Side-chain requirements for a minibinder against a PadR-family regulator

This site asks a binder to cover exposed tyrosine rings and a loop built around glycine and proline while also satisfying the arginines, lysines and glutamates around them. Nonpolar surface gains from being buried, whereas a charge pays for burial unless it finds a partner, and here the two lie side by side. The target is a transcription regulator from Bacillales, a PadR N-terminal domain-containing protein.

Target sequence: MEVNPQFKKGVLELCCLFLIQKKDCYGYELANQVSKYIEVAEGAIYPVLRRLVKEEYCSTYLVESNEGPSRKYYQLSVKGEIYLNELISEWNNFTDSVAKLLTEGGSRK

Starting minibinder, 74 residues: HLNVYSMPFEEVLVEMEKVAKEVEDPELKAKFKKALEDVKEGVELYKKSGSYEYAMDAQDQLADVYDEIYGDDQ

The two are predicted to dock like this:
């Protein structure tokens, strides 16, 4: 989607927070899952996650692995949960408005 | 020659080894070197399995330590 860059950034935040709400996730897991649905380089997700932690919408913890280096997991904070609900509401309002235009706005009455 | 994103891991490792030499604070230097070794381990796992998930996560964690040393200014 090649709309406003700020809009694209907000959509990626919504996607990441939504997935993290389902369960704690590690970075590559989020990058891989989002990239299956949204045409974006997997590496573009890490800056989004870094900002979510900086803003305290997520916290992180390390989990040791027998198969490789420790992994950083992202956990939704209370502040993040509130923000996610706001993003969902904004998305629903936006998409409803567009849908209304596309179904009614072209009709002459 | 491995290329996960926009830069081959080999080039990332070469550049970050140079950075590691310049870090003055012993605690931050050790932390940075550990993160760098984790990237190397992730690359070896990629060579064995074809999965680069550890390498990508380790590279991001290395970036975290880099920002701790030099600040997250754009």
């Amino acid at each position: 989607m090649e709309v406003n860059p700020q809009f694209k950034k907000g959509v990626l935040e919504l996607c990441c927070l939504f997935l993290i709400q389902k369960k704690d996730c590690y970075g590559y897991e989020l990058a891989n899952q989002v990239s299956k649905y949204i045409e974006v380089a997997e590496g573009a997700i890490y800056p989004v996650l870094r900002r979510l932690v900086k803003e305290e919408y997520c916290s992180t913890y390390l989990v040791e692995s027998n198969e490789g280096p420790s992994r950083k997991y992202y956990q939704l904070s209370v502040k993040g949960e509130i923000y996610l609900n706001e993003l969902i509401s904004e998305w629903n309002n936006f998409t409803d408005s567009v849908a209304k235009l596309l179904t009614e706005g072209g009709s002459r009455k | 020659h491995l290329n996960v994103y926009s830069m081959p891991f080999e080039e990332v490792l070469v550049e970050m080894e140079k950075v590691a030499k310049e870090v003055e604070d012993p605690e931050l230097k050790a932390k940075f070197k550990k993160a760098l070794e984790d990237v190397k381990e992730g690359v070896e796992l990629y060579k064995k399995s074809g999965s680069y998930e550890y390498a990508m996560d380790a590279q991001d964690q290395l970036a975290d330590v880099y920002d701790e040393i030099y600040g997250d200014d754009q």

All structures and outcomes here are computed, so statements about binding describe the quality of a predicted interface and rest on no experiment.

The starting binder meets the target mainly through helix 3, with help from helix 2 and from loop residues. Mutations are always in the binder. Each variant is made from, and compared with, the reference, meaning the best design up to that point.

1. With Glu53→Phe, predicted affinity decreases. In the starting design this helix 3 glutamate lies against target Tyr28 and forms a salt bridge with target Arg71. Phenylalanine cannot keep that charge pairing and brings a rigid ring, so either lost polarity or added bulk may be responsible. The variant has no reliably modelled binding position that could distinguish them.

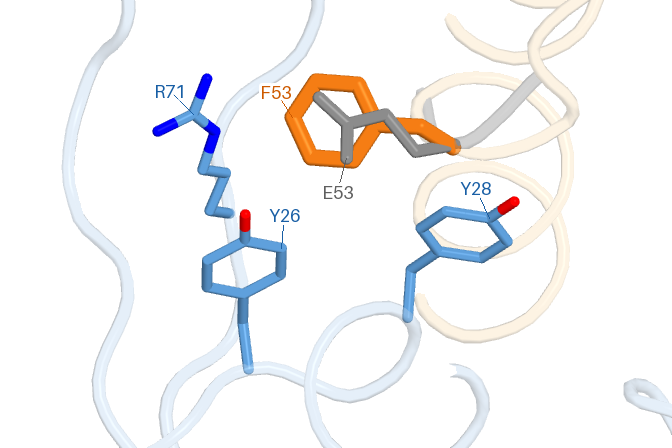
Glu53→Phe, with the old side chain in gray, the new one in orange, and target Tyr26, Tyr28 and Arg71 in blue. In every panel, a dashed line is a polar contact in that particular model; the description keeps to bonds found in a majority of the models.

2. Glu53→Ser increases predicted affinity, and this variant becomes the reference. Serine still touches target Tyr28 and replaces the salt bridge to target Arg71 with a hydrogen bond. The arginine now pairs with binder Asp57, one helical turn along. A shorter, neutral side chain plausibly leaves Arg71 free to reach a better-placed charge, so part of the benefit may arise at a residue that has not changed.

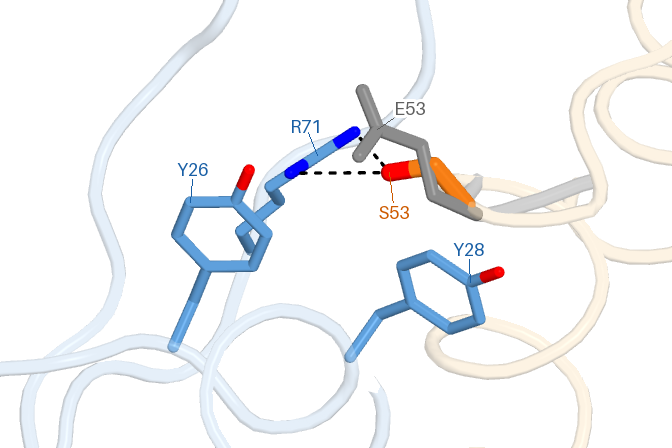
Glu53→Ser beside target Tyr26, Tyr28 and Arg71.

3. Combining Tyr5→Val, Asp57→Val and Gln74→Asp decreases predicted affinity sharply, and no dependable complex emerges. In the reference, binder Tyr5 reaches from a loop to target Gly43, Tyr46 and Pro47. Binder Asp57 hydrogen-bonds to target Tyr46 and the backbone of target Tyr28, besides pairing with Arg71, while the binder's terminal Gln74 has no lasting contact. Losing the aspartate's polar network is a likely cause, but this variant cannot apportion the effect.

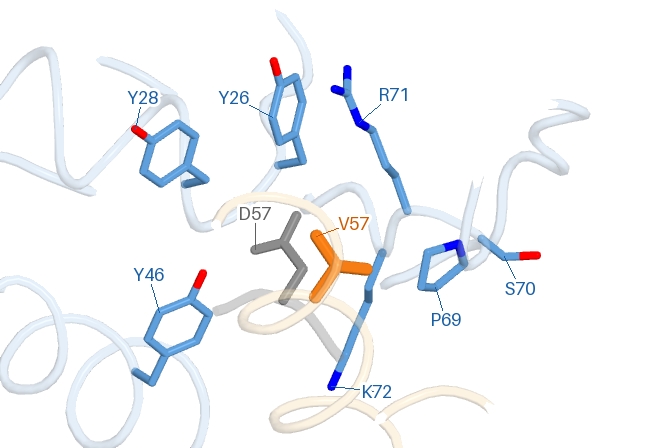
Asp57→Val among target residues including Tyr28, Tyr46, Arg71 and Lys72.

4. Asp38→Pro brings a large decrease in predicted affinity. The aspartate sits in helix 2 and rests against target Pro69; with proline there, the binder cannot be placed with confidence. Proline lacks the backbone NH that a helix needs for hydrogen bonding, so a distorted helix is a more probable explanation than the loss of this modest contact.

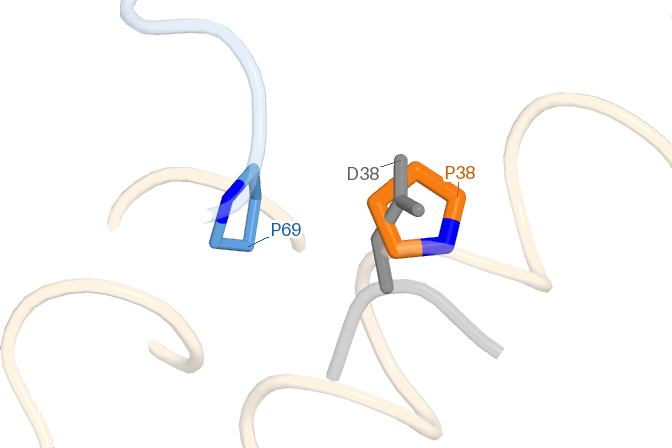
Asp38→Pro next to target Pro69.

5. When Ser53→Ala, Tyr54→His and Asp67→Val are made together, predicted affinity decreases greatly and the binding mode becomes uncertain. All three lie on helix 3. Alanine removes the hydroxyl that bonds to target Arg71, and valine removes the charge that pairs with target Arg50. Histidine shrinks a side chain that hydrogen-bonds to target Ser65 and lies across target Ser65, Glu67, Gly68, Pro69 and Arg71. Any of these changes could contribute.

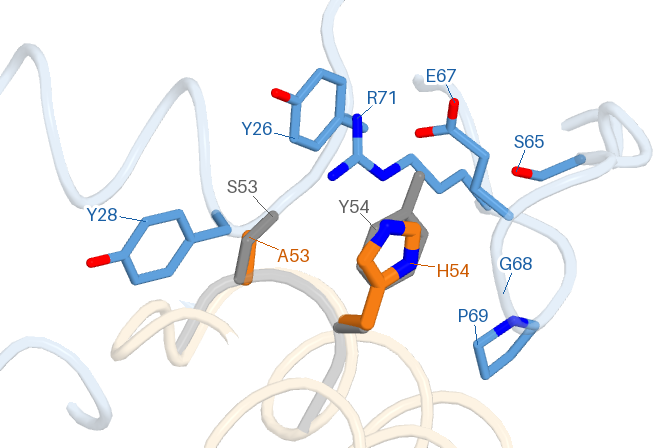
Tyr54→His and Ser53→Ala, with target residues including Tyr28, Ser65, Pro69 and Arg71.

6. After Glu41→Asn, predicted affinity decreases. From helix 2, the glutamate touches both Gly68 and Pro69 in the target loop, whereas asparagine reaches only Pro69. No salt bridge is involved, which suggests that glutamate is useful here for its length: its extra methylene may let it cover a glycine that offers only backbone as a contact surface.

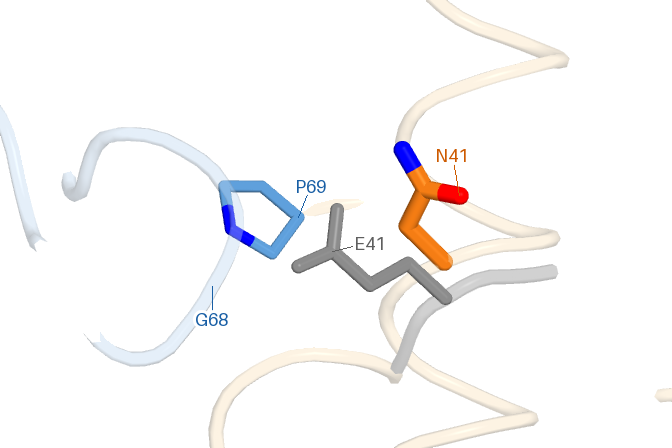
Glu41→Asn alongside target Gly68 and Pro69.

7. Tyr54→Asn decreases predicted affinity steeply, leaving no trustworthy model of the complex. The reference tyrosine spreads its ring over the target loop around Gly68 and Pro69 and onto target Arg71. Asparagine can form hydrogen bonds but has neither that reach nor that flat area. As this is the only mutation, binder position 54 evidently matters in its own right.

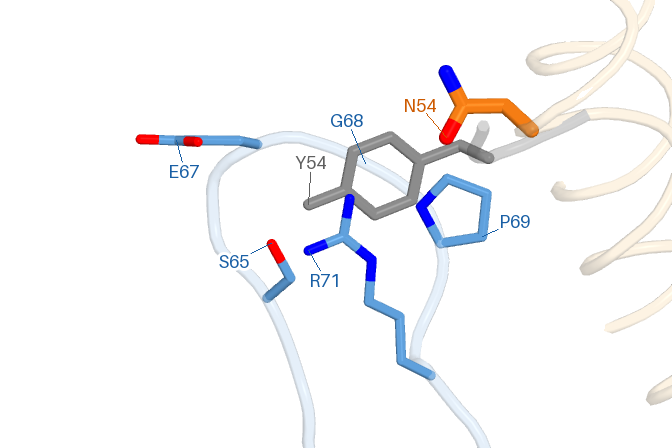
Tyr54→Asn facing target Ser65, Glu67, Gly68, Pro69 and Arg71.

8. Ser53→Trp, Met56→Ile and Asp64→Trp together cause a large decrease in predicted affinity, with no well-defined complex. In the reference, binder Ser53 fits against target Tyr28 and Arg71, binder Met56 lies among target Tyr28, Glu42 and Tyr46, and binder Asp64 pairs with target Arg50 and Lys72. The mutations add two bulky rings to helix 3, exchange a flexible chain for a branched one and remove a charge. Crowding and lost polar bonds are both plausible, and no one mutation can be singled out.

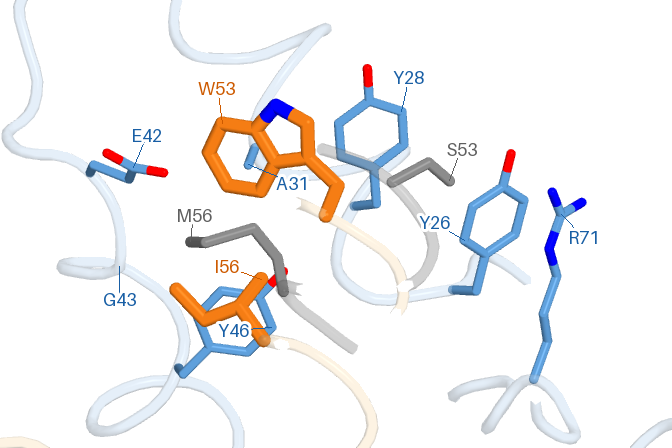
Ser53→Trp and Met56→Ile, with target residues including Tyr28, Glu42, Tyr46 and Arg71.

9. For Tyr54→Glu, the decrease in predicted affinity is also large. A glutamate could in principle pair with target Arg71, but no convincing bound arrangement appears. It gives up the ring's packing and would put negative charge near target Glu67. Taken with the asparagine result, this points to the missing aromatic surface as the shared problem.

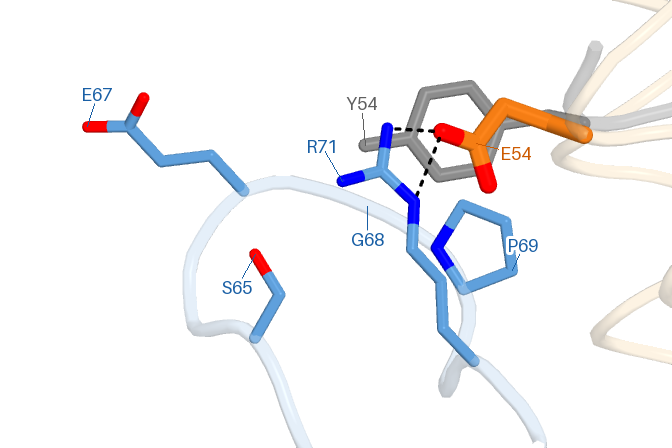
Tyr54→Glu with target Ser65, Glu67, Gly68, Pro69 and Arg71.

10. Gln74→Asp leaves predicted affinity essentially unchanged, and the mutation is not kept. Neither side chain at the binder's C terminus makes lasting contact with the target. The salt bridge between binder Asp67 and target Arg50 disappears without evident cost, suggesting that it contributes little. The decrease in variant 3 therefore probably comes from the mutation at position 5, position 57 or both.

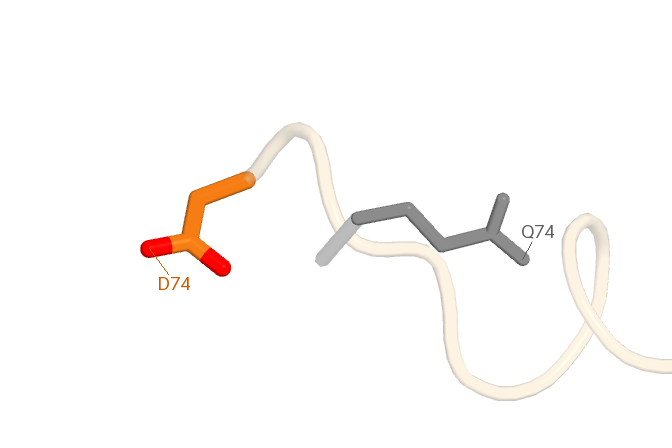
Gln74→Asp, with the old binder overlaid on the new pose and no target residue near enough to be drawn.

11. With Asp57→Trp, Asp60→Gln and Gln74→Tyr, predicted affinity decreases sharply and the binder's placement is unresolved. Tryptophan cannot reproduce the bonds that binder Asp57 makes to target Tyr28, Tyr46 and Arg71. Glutamine removes the charge of binder Asp60, which rests on target Tyr46 and pairs with target Arg50 and Lys72. The terminal mutation is the least likely cause, since it lies away from the target, but the effects are not separated here.

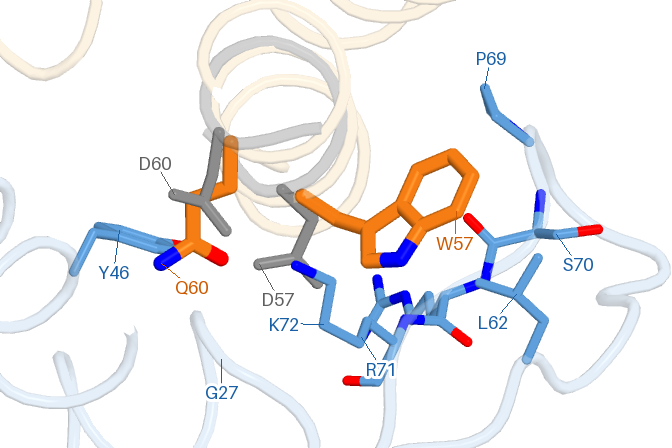
Asp60→Gln and Asp57→Trp overlaid on the earlier design's pose, with target residues including Tyr46, Arg71 and Lys72.

12. Ser53→Trp on its own greatly decreases predicted affinity. It replaces a small hydroxyl-bearing side chain beside target Tyr28 and Arg71 with the largest one available, and no credible complex results. This mutation could by itself account for variant 8. Since serine also outranks glutamate, which outranks phenylalanine, space at this position appears to be limited.

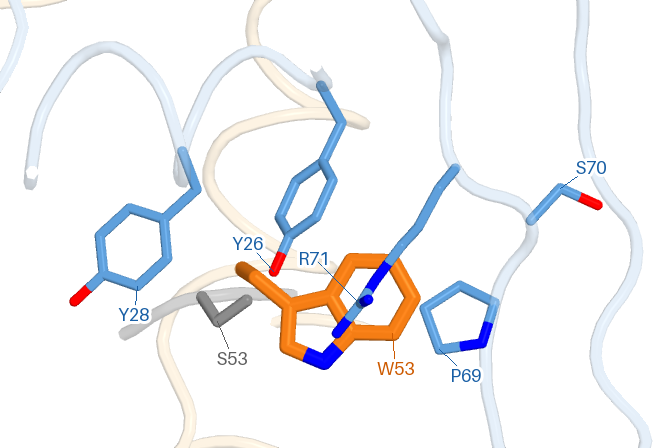
Ser53→Trp near target Tyr26, Tyr28, Pro69, Ser70 and Arg71.

13. Asp57→Thr produces a steep decrease in predicted affinity, and the bound position cannot be modelled reliably. Threonine is polar and similar in size, so bulk is an unlikely explanation. Its single neutral hydroxyl probably cannot stand in for a carboxylate that accepts hydrogen bonds from target Tyr46 and the target Tyr28 backbone while also pairing with target Arg71.

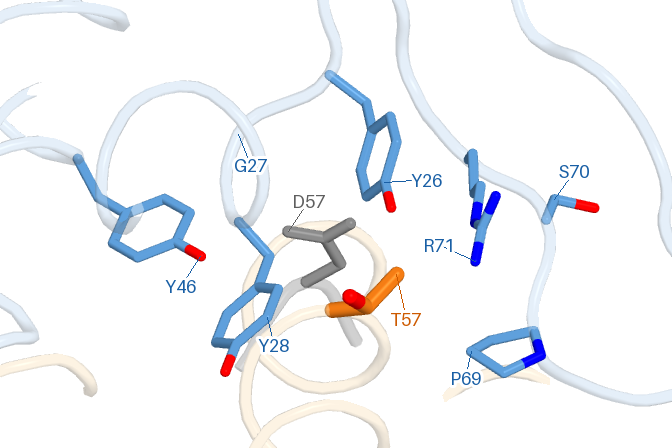
Asp57→Thr among target residues including Gly27, Tyr28, Tyr46 and Arg71.

14. With Asp60→Ala, predicted affinity increases, and the new reference carries both Ser53 and Ala60. Alanine keeps the contact with target Tyr46 but gives up the salt bridges to target Arg50 and Lys72 and a backbone hydrogen bond with Arg50. Binder Gln61 also loses its bond to the backbone of target Ser70. Lost contacts do not explain an improvement. Possibly the aspartate pays more to shed water beside the tyrosine ring than its partners return, and alanine may also stabilize helix 3.

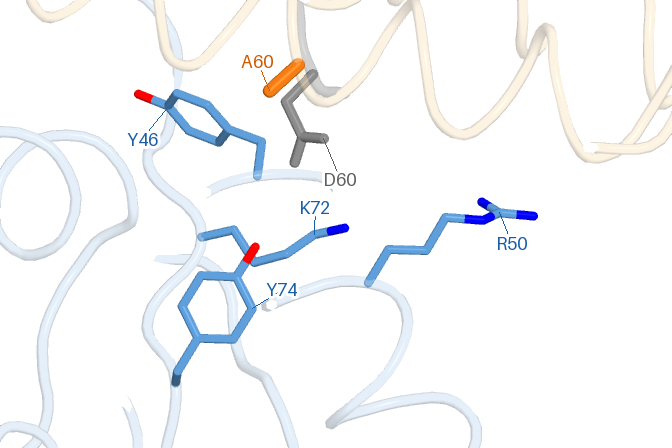
Asp60→Ala beside target Tyr46, Arg50, Lys72 and Tyr74.

15. Asp64→Leu decreases predicted affinity. Leucine still lies against target Arg50, but the salt bridges to that residue and to target Lys72 are gone, and a new hydrogen bond from binder Gln61 to Lys72 apparently does not compensate. With position 60 already neutral, removing the next acid along helix 3 probably leaves this basic patch short of a countercharge.

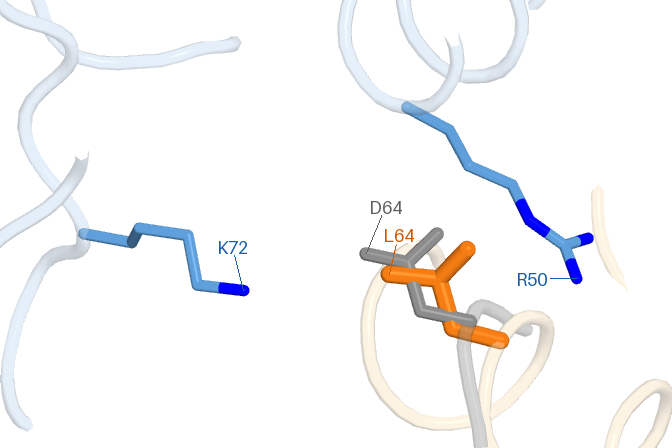
Asp64→Leu facing target Arg50 and Lys72.

16. The combination of Tyr54→Trp, Met56→Trp and Glu68→Tyr decreases predicted affinity. Binder Trp54 covers the same target loop as tyrosine, without the hydrogen bond to Ser65. Binder Trp56 adds a contact with target Gly43 and a hydrogen bond to target Glu42, while binder position 68 loses a glancing contact with target Arg50. Nearby, binder Tyr52 loses its bond to Glu42, binder Asp57 shifts its packing from target Tyr28 to Arg71, and binder Gln61 regains its bond to target Ser70. The larger rings may unsettle their neighbours, though the responsible mutation is not isolated.

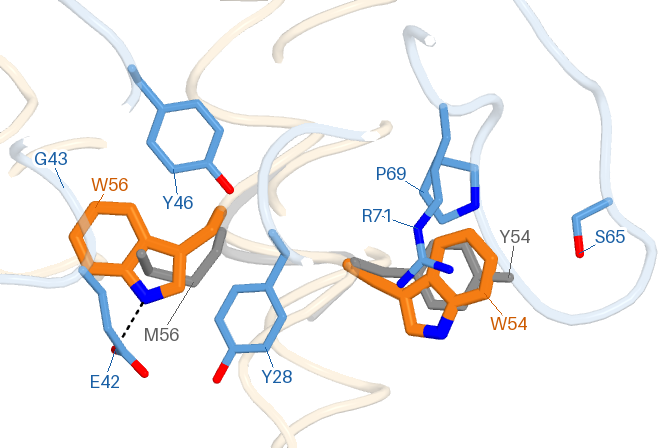
Tyr54→Trp and Met56→Trp, with target residues including Tyr28, Glu42, Tyr46, Ser65 and Pro69.

17. The combination of Tyr52→Lys, Tyr54→Phe and Asp67→Leu increases predicted affinity, and all three mutations pass into the reference. Binder Lys52, in the loop before helix 3, still touches target Tyr28 and turns a hydrogen bond with target Glu42 into a salt bridge. Binder Phe54 loses the hydrogen bond to target Ser65 but keeps the ring's packing, and binder Leu67 rests on target Arg50 as the aspartate does. The new charge pair is a plausible contributor, but the gain belongs to the set. It does suggest that the hydroxyl at position 54 is dispensable.

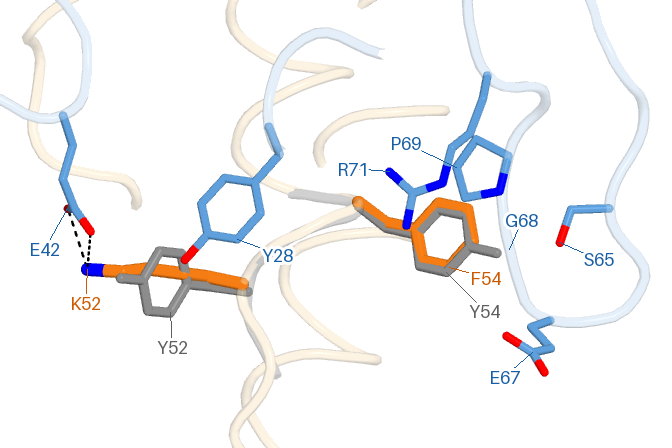
Tyr54→Phe and Tyr52→Lys, with target residues including Tyr28, Glu42, Ser65, Pro69 and Arg71.

18. After Asp38→Asn, predicted affinity stays about the same, and the reference keeps its aspartate. The similarly shaped amide makes the same contact with target Pro69. Charge thus seems unimportant here, which supports reading the proline result as an effect on the backbone of helix 2.

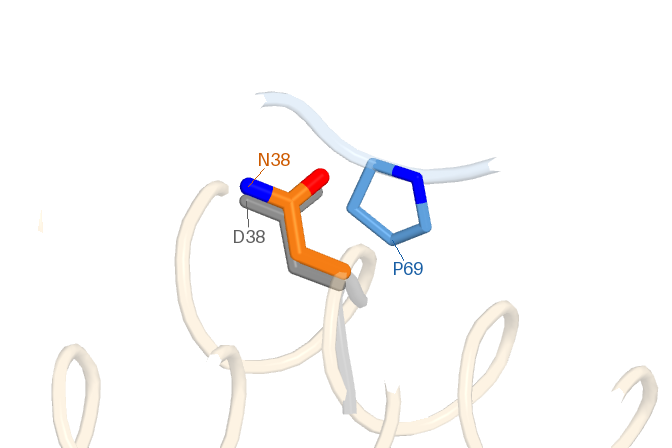
Asp38→Asn next to target Pro69.

19. Asp57→Trp alone decreases predicted affinity by a wide margin and yields no dependable complex. The ring cannot replace the carboxylate's bonds to target Tyr28, Tyr46 and Arg71, and it is probably too large for the space between them. This is likely enough to explain variant 11, although the reference has changed since then. Every variant that replaces binder Asp57 ranks far below its reference.

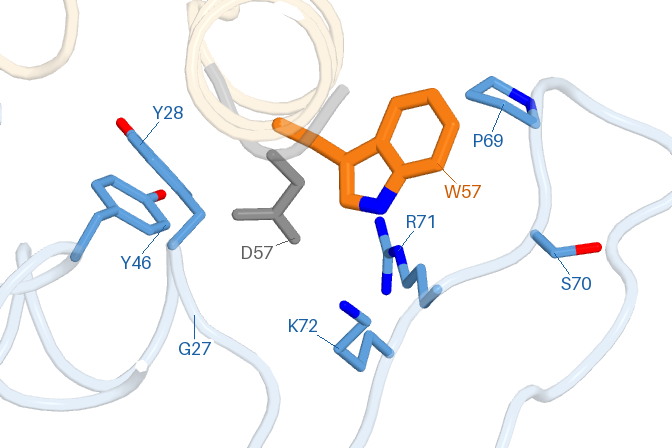
Asp57→Trp among target residues including Tyr28, Tyr46, Arg71 and Lys72.

The best design is variant 17, whose predicted affinity is far higher than that of the starting binder and whose interface is modelled with confidence. It carries Tyr52→Lys, Glu53→Ser, Tyr54→Phe, Asp60→Ala and Asp67→Leu.

Final sequence: HLNVYSMPFEEVLVEMEKVAKEVEDPELKAKFKKALEDVKEGVELYKKSGSKSFAMDAQAQLADVYLEIYGDDQ

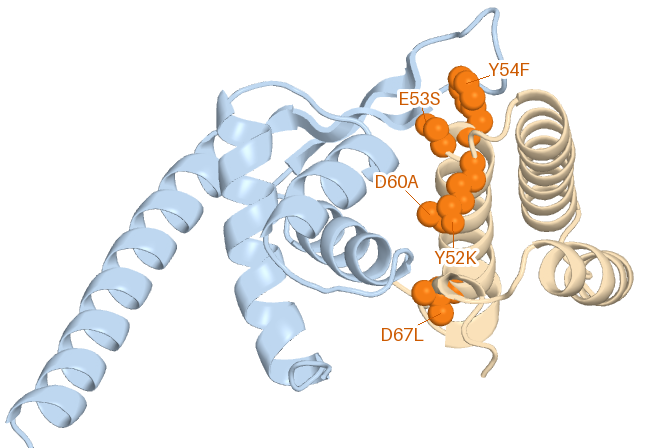
The whole final complex, with the target in pale blue, the binder in pale orange and the side chains that differ from the start as orange spheres.

The predictions favor an interface centred on two residues of binder helix 3. One is an aspartate at position 57, which ties together target Tyr46, Arg71 and the backbone of Tyr28. The other is a phenylalanine or tyrosine at position 54, laid over the target loop around Gly68 and Pro69. Beside them, small side chains do best: serine at 53, bonded to target Arg71, and alanine at 60, against target Tyr46.

Further out, the predictions favor an acid at binder position 64 for target Arg50, and a side chain at 41 long enough to reach target Gly68. The best design also pairs binder Lys52 with target Glu42 and binder Asp72 with target Arg50 and Lys54. Its Tyr5 and Met56 help cover target Tyr46, and its Leu67 lies on Arg50, though none of these five positions is tested alone. Binder position 38 accepts aspartate or asparagine, and position 74 appears to matter little.

The changes to avoid, by these predictions, are any of the tested replacements for binder Asp57, a nonaromatic polar residue at 54, a bulky ring at 53, a proline at 38, and removal of the charge at 64 once position 60 is neutral.